User: This site on a TfoX N-terminal domain-containing protein from Alphaproteobacteria mixes greasy side chains with many charged ones, mostly acidic. How can a nanobody cover the first kind without stranding the second?

Target: MSDLMETVLIERTRELIPDDNVEQKKMFGSTCFMVNGNMLICASKRGLMARVGKDQEAEALSKPHATPCRPAGRPMPGFIRVEPEGIESDKDLKSWVDLARNYVCALPPKQAKPRKSKSGKARP

Starting nanobody: QVQLVESGGGLVQAGGSLRLSCAASGATSSIVYMTWFRQAPGKEREFVAAVRWSTGRTTYLPSVKGRFTISRDNAKNTVYLQMSSLKPEDTAVYYCGGFKSAFKLSIDDLDYWGQGTQVTVSS

In silico complex, binder last:
């Protein structure tokens, strides 16, 4: 570990998430925080990815250092990438956590393991 | 300008404890983060612990979390690393470091560092 940004960001984010059902998962070179099985925020050395939902996207994009998530040029509605400059202070980081929680905590839980309830049918 | 001087290293048996000290002097008001990093022979430097000077928030390498504690004494301008449950893989030269930035936190972004103190953990 030769860069503290990711480790610092993970610890800061963990402390600002008040929810009891929080899991951390390694995904796409990032540490992702899951609330009731739903992705809330991912942290890496490149900054933050916040799941704010489509209805809050315009508000989120008005904030400094925020850009749309566009993996491989493809739109990813409701997800916002935030550069490290935009989360330097705990006040700014908390505002992103709160914005993401406003959407994600209203989602149905996704904690049940996948089950094969229909024999032999695969979803394309 | 800031000077950092480490002390407290030594030889200790596995399971043992050591307390490292880092005395800071000079223009220390510019420091945003103080950190401990280490380098074992033939290995790359790695961060072990950090403390944000203004808030006291701490951050740890996952493999040392729960075993190491970084702390500060503002009156003495000193940072400590309390190490417990030491393992042979903790053997390294330990360095104290300082950052003036809140987000440029790579090892190449260090603004200040000391000469290091050797920690050797025998089995």
């Amino acid at each position: 570990m030769s860069d503290l940004m990711e480790t610092v960001l993970i610890e800061r984010t963990r402390e600002l998430i008040p929810d009891d059902n929080v899991e951390q998962k390694k995904m796409f070179g990032s540490t992702c925080f899951m609330v009731n099985g739903n992705m809330l925020i991912c942290a890496s050395k490149r900054g933050l990815m916040a799941r704010v939902g489509k209805d809050q996207e315009a508000e989120a994009l008005s904030k400094p250092h925020a850009t749309p998530c566009r993996p491989a040029g493809r739109p990813m509605p409701g997800f916002i990438r935030v550069e490290p400059e935009g989360i330097e202070s705990d006040k700014d980081l908390k505002s992103w956590v709160d914005l993401a929680r406003n959407y994600v905590c209203a989602l149905p839980p996704k904690q049940a393991k996948p089950r094969k309830s229909k024999s032999g049918k695969a979803r394309p | 300008q800031v000077q950092l001087v480490e002390s407290g290293g030594g030889l200790v048996q596995a399971g043992g404890s050591l307390r490292l000290s880092c005395a800071a002097s000079g223009a220390t008001s510019s420091i945003v983060y103080m950190t401990w990093f280490r380098q074992a022979p033939g290995k790359e430097r790695e961060f072990v612990a950090a403390v944000r000077w203004s808030t006291g928030r701490t951050t740890y390498l996952p493999s040392v979390k729960g075993r190491f504690t970084i702390s500060r004494d503002n009156a003495k301008n000193t940072v400590y690393l309390q190490m417990s449950s030491l393992k042979p893989e903790d053997t390294a030269v330990y360095y104290c470091g300082g950052f003036k930035s809140a987000f440029k936190l790579s090892i190449d972004d260090l603004d200040y560092w000391g000469q290091g103190t050797q920690v050797t953990v025998s089995s």

Model: It needs nonpolar contact alongside well-placed polar partners. The structures and binding effects here are model predictions, so experiments could disagree.

Numbering runs sequentially along each chain, with no antibody scheme. Initially, the binder's framework F47 and CDR3 loop hold the target's N-terminal stretch, while binder F103 reaches a helical patch around target E88. CDR1 and CDR2 meet the target helix carrying V8 and E15. The best design so far serves as the parent sequence for each step.

User: Take Y to D at position 33, R to E at 52, L to V at 105 and S to E at 106. Would predicted binding be weaker?

Model: Yes, far weaker, with no reliable pose. Binder Y33 rests on target V8, L105 on L4 and M5, and S106 on D3; R52 has no stable partner. The swaps trim nonpolar surface and bring acids to an acidic site, either of which could hurt.

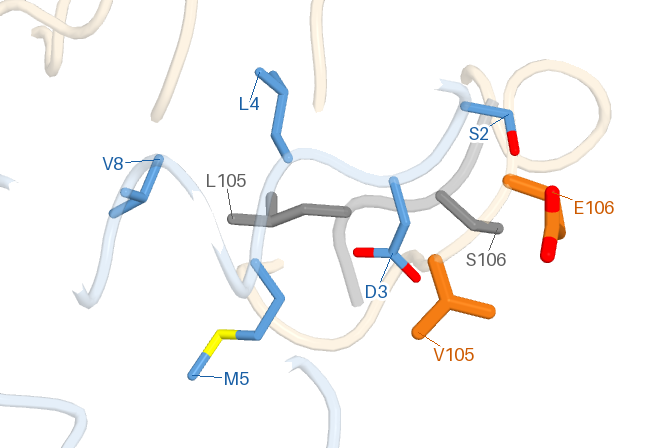
L to V at 105 and S to E at 106, overlaid on the parent's pose near target D3, L4 and M5, with old side chains gray, new ones orange and target residues blue. Throughout, dashed lines are the polar contacts of just the one model drawn; some don't hold up in repeat predictions, and the text doesn't count them.

User: My colleague expects S to W at position 106 to weaken binding. Do the predictions agree?

Model: They do, and the modelled pose becomes uncertain. The small CDR3 serine lies against target D3, so tryptophan may be hard to accommodate in this version of the loop.

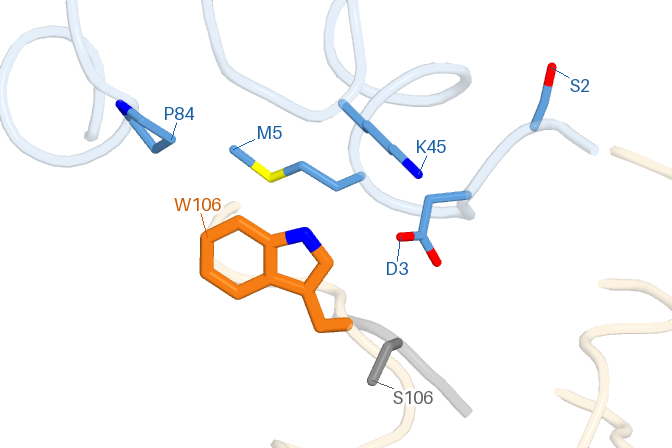
S to W at 106, near target D3, M5 and K45.

User: Consider R to H at position 57, T to K at 59 and S to K at 106. Is predicted binding raised, lowered or preserved?

Model: Greatly lowered, without a dependable pose. In CDR2, R57 forms a salt bridge with target E15, which shorter, mostly neutral histidine would struggle to keep. Lysines also replace small residues against target T7 and D3. Adding positive charge evidently isn't enough.

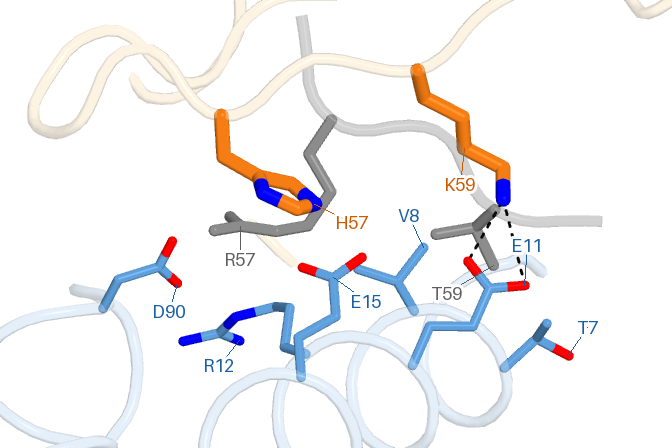
R to H at 57 and T to K at 59, near target T7, E11 and E15.

User: Would S to R at position 101 bind less well in the model?

Model: No, it is predicted to bind better, and becomes the parent sequence. The CDR3 serine has no steady contact, whereas arginine just reaches target E88, and binder T59 gains a hydrogen bond to target E11. Charge attraction plausibly helps, though the direct contact is slight.

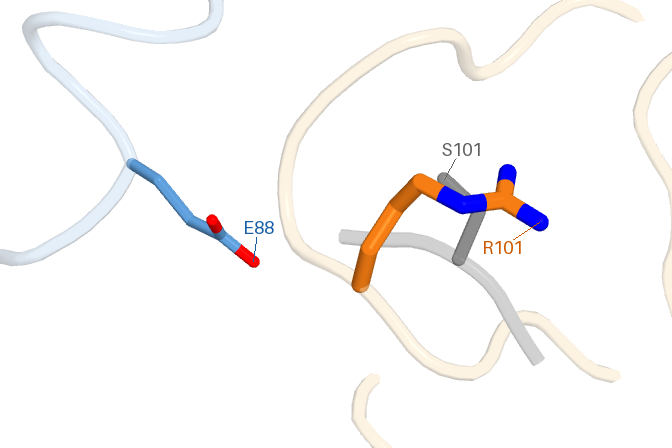
S to R at 101, beside target E88.

User: Is my colleague justified in expecting weaker binding from Y to E at position 33, K to R at 104 and I to L at 107?

Model: Yes, predicted binding falls steeply and no pose is trustworthy. Binder K104 grazes target M5, and I107 meets target S2 through packing and a backbone hydrogen bond. Those swaps are conservative, so I suspect the acid facing target V8, though it isn't tested alone.

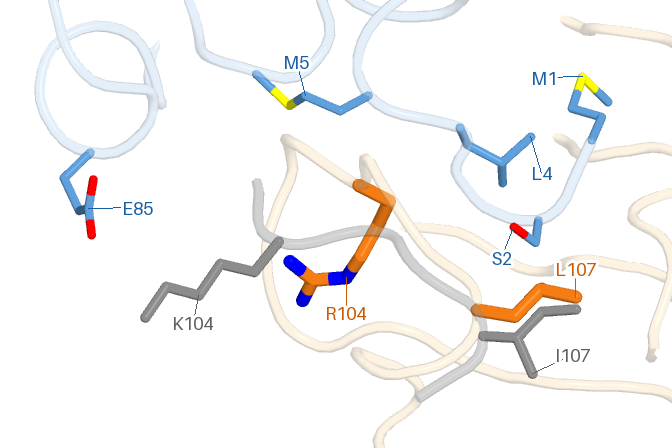
K to R at 104 and I to L at 107, overlaid on the parent's pose near target S2 and M5.

User: What do R to D at position 57, T to D at 58 and L to R at 105 do to modelled binding?

Model: They lower it sharply, leaving the pose unresolved. Aspartates replace R57, the partner of target E15, and T58, which brushes target E11, so repulsion is plausible. Arginine also puts charge where leucine nestles against the target's nonpolar L4, M5 and V8.

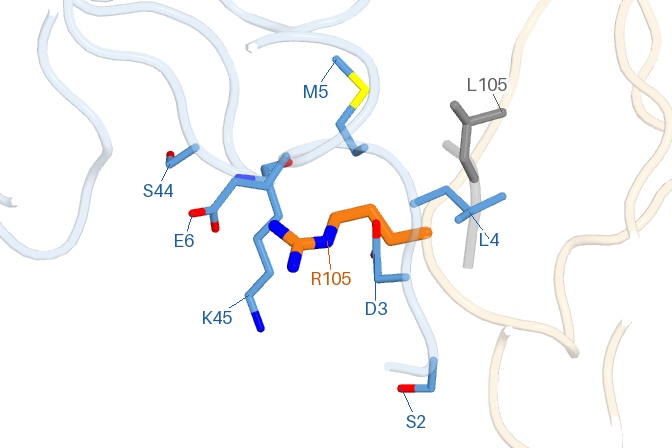
L to R at 105, overlaid on the parent's pose near target L4 and M5.

User: Would A to L at position 50, T to K at 59, F to A at 103 and S to N at 106 be predicted to bind less well?

Model: Yes, much less well, with no convincing pose. Binder A50 skims target L4, and S106 touches D3. The swaps remove the threonine that hydrogen-bonds to target E11 and the ring covering target M5, P84, E85 and E88. Their separate effects are unknown.

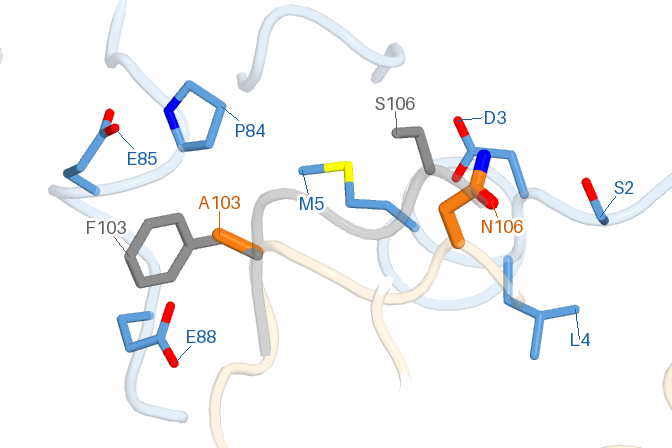
F to A at 103 and S to N at 106, near target D3, M5, P84 and E88.

User: My colleague doubts Y to L at position 33, T to V at 58, S to P at 106 and I to E at 107. Is predicted binding poorer?

Model: Far poorer, and the pose is unreliable. Binder positions 33 and 58 stay uncharged near target V8 and E11. Proline and glutamate may instead disturb the CDR3 stretch lying along target S2 and D3, by restricting its backbone and adding like charge.

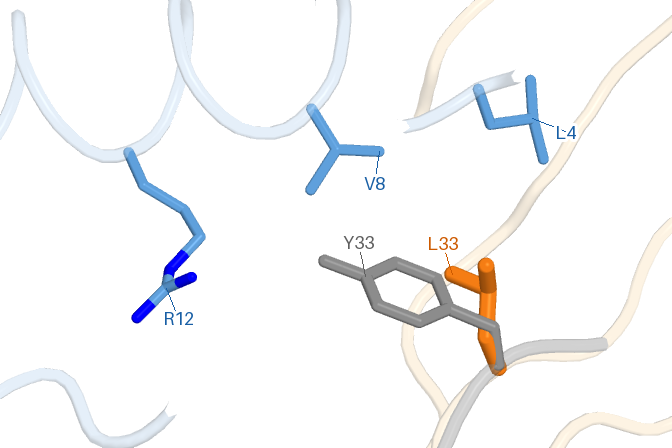
Y to L at 33, overlaid on the parent's pose near target L4, V8 and R12.

User: Consider S to W at position 106 again, now with R101 present. Which way does the prediction move?

Model: Far down, again without a settled pose. Serine still sits against target D3, and arginine at 101 apparently does nothing to accommodate the larger side chain.

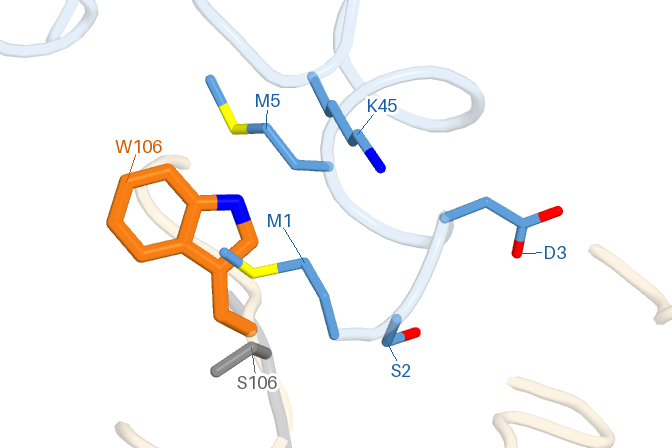
S to W at 106, near target S2, D3, M5 and K45.

User: Would R to Q at position 52, F to S at 99, F to L at 103 and L to K at 105 weaken computed binding?

Model: Yes, severely, and no clear pose emerges. Glutamine removes a like charge near target R12, but the binder loses rings at 99, grazing target L4, and 103, against P84. Lysine at 105 is a likely liability, facing the nonpolar patch that leucine covers.

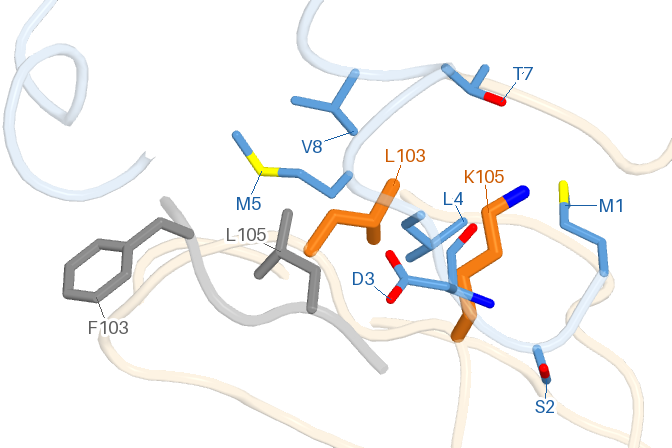
F to L at 103 and L to K at 105, overlaid on the parent's pose near target L4, M5 and V8.

User: My colleague expects poorer binding from A to L at position 102, F to S at 103 and S to W at 106. What is your view?

Model: The model favors stronger binding, and this becomes the parent sequence. Binder 102 goes from touching target E88 to packing against R12 and making a backbone hydrogen bond to E88. S103 gives up the ring's contact with target M5, but bonds to E88 through both backbone and side chain. W106 spreads over target D3, M5 and K45.

Tryptophan loses twice alone, so context matters: removing F103 may free space for it beside M5. No variant separates the contributions.

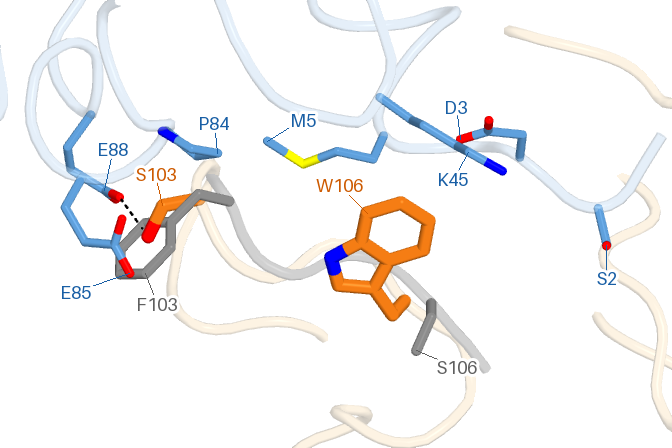
F to S at 103 and S to W at 106, near target D3, M5, K45 and E88.

User: Take Y to H at position 33, L to K at 102, S to D at 103 and L to Q at 105. Does predicted binding rise, fall or hold?

Model: It falls a long way, with no secure pose. Lysine would face target R12, and aspartate target E88, both like-charge pairings. Histidine and glutamine also make the cover over target V8 and L4 more polar.

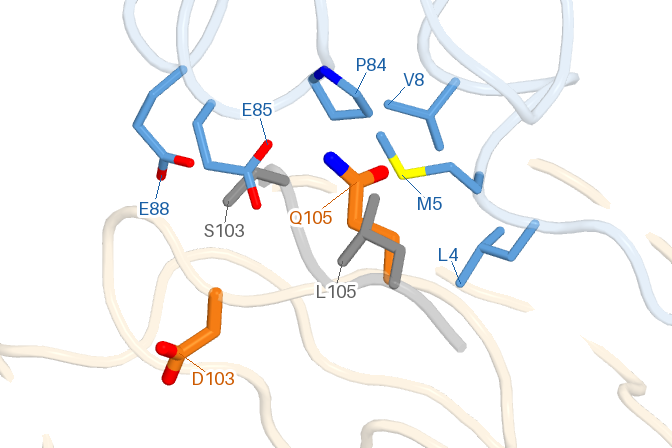
S to D at 103 and L to Q at 105, overlaid on the parent's pose near target L4, M5 and E88.

User: Would Y to P at position 33, R to G at 101 and L to E at 105 bind less well in the model?

Model: Yes, far less well, and placement is uncertain. Binder R101 by now forms a salt bridge with target E88, which glycine cannot. Proline replaces the ring on target V8, and glutamate brings charge to L4 and M5.

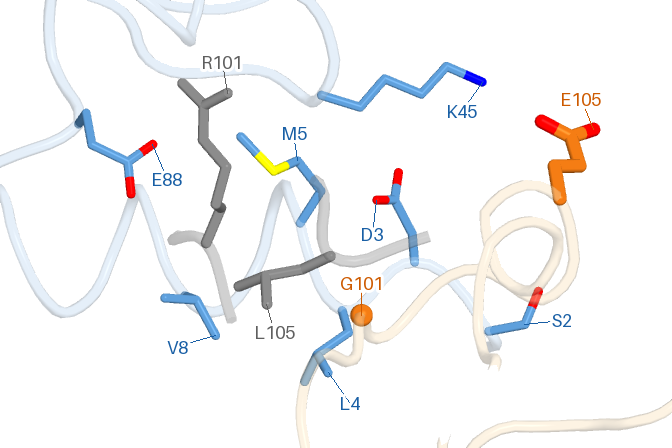
R to G at 101 and L to E at 105, overlaid on the parent's pose near target L4, M5 and E88.

User: Does the model share my colleague's view that S to D at position 54 weakens binding?

Model: No, predicted binding is comparable, and the parent sequence stays. Neither residue at this CDR2 position steadily touches the target, which probably explains the tolerance. Binder L105 gains a backbone hydrogen bond to target M5, without evident benefit.

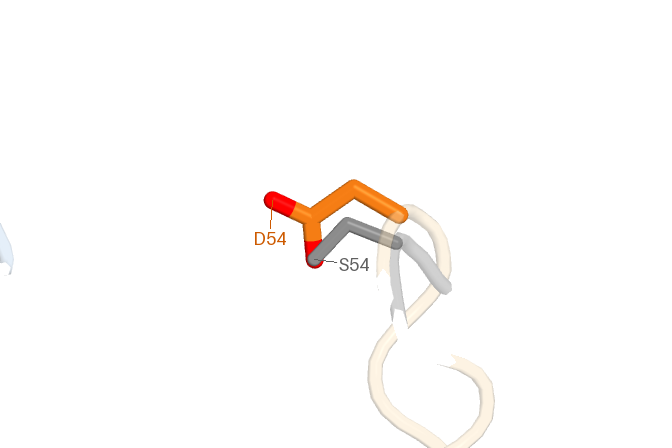
S to D at 54, with no target residue close enough to draw.

User: Consider Y to L at position 33, S to D at 54, T to A at 58 and I to L at 107. What happens to predicted binding?

Model: It rises, and all these swaps join the parent sequence. L33 keeps the contact with target V8, and A58 still only brushes target E11. Positions 54 and 107 lack steady contacts both before and after. Binder F99 settles against target L4, while A50 leaves L4 and R57 leaves E11. These shifts don't clearly explain the gain.

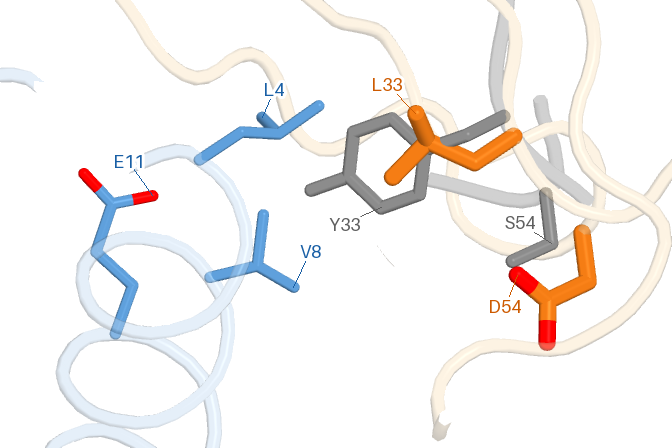
Y to L at 33 and S to D at 54, with target L4, V8 and E11.

User: Would R to W at position 52, T to K at 59 and S to I at 103 reduce predicted binding?

Model: Yes, heavily, leaving no credible pose. Binder R52, though near target R12, now forms a salt bridge with D90. T59 and S103 hydrogen-bond to target E11 and E88. Replacing these well-placed polar groups with bulkier ones probably costs those interactions.

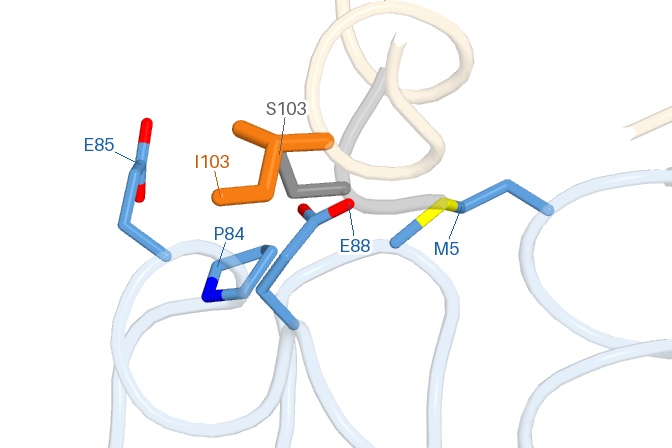
S to I at 103, overlaid on the parent's pose near target P84, E85 and E88.

User: My colleague expects R to E at position 101, L to F at 102 and K to S at 104 to bind more poorly. Is that the prediction?

Model: Yes, by a wide margin, with the pose in doubt. Glutamate would turn the salt bridge with target E88 into repulsion, the likeliest cause. Phenylalanine also adds bulk by target R12, and serine replaces a lysine that only grazes M5.

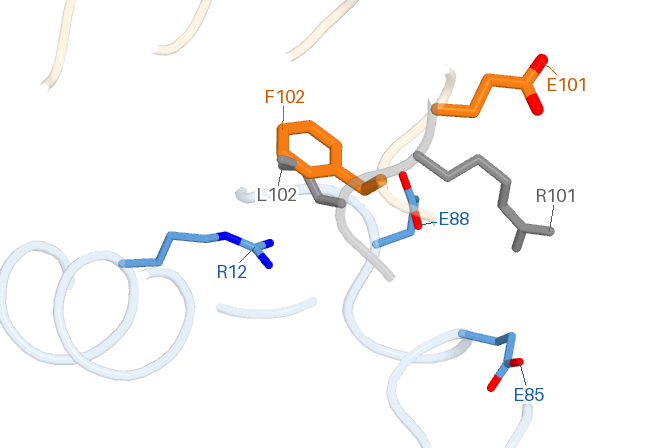
R to E at 101 and L to F at 102, overlaid on the parent's pose near target R12 and E88.

User: Which design comes out best, and what does this target want?

Model: The best carries L33, D54, A58, R101, L102, S103, W106 and L107. It is predicted to bind far better than the start, with a confidently modelled interface.

Final nanobody: QVQLVESGGGLVQAGGSLRLSCAASGATSSIVLMTWFRQAPGKEREFVAAVRWDTGRATYLPSVKGRFTISRDNAKNTVYLQMSSLKPEDTAVYYCGGFKRLSKLWLDDLDYWGQGTQVTVSS

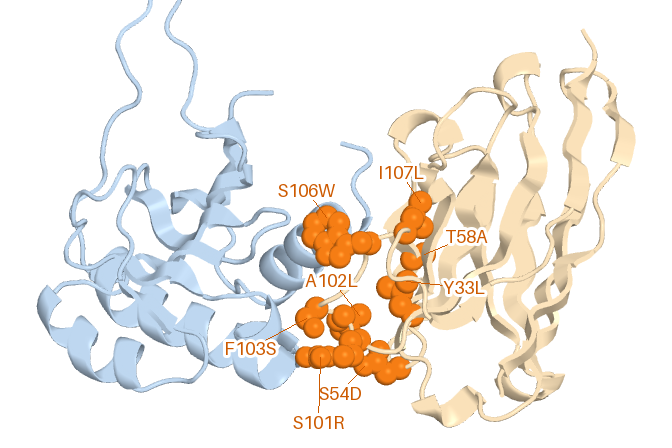
The final complex, with the target pale blue, the binder pale orange and side chains that differ from the start as orange spheres.

The predictions favor nonpolar cover for target L4, M5 and V8, supplied by binder L33, F47, F99 and L105. Around it, they favor arginines at 52, 57 and 101, paired with target D90, E15 and E88, and small hydroxyl side chains at 59 and 103 for E11 and E88. Tryptophan at 106 is favored only alongside L102 and S103.

They argue against acids facing the target's acids, charge or polarity at 33 and 105, and lysine at 59, although that evidence comes from combined swaps. An acid is tolerated at 54, away from the interface.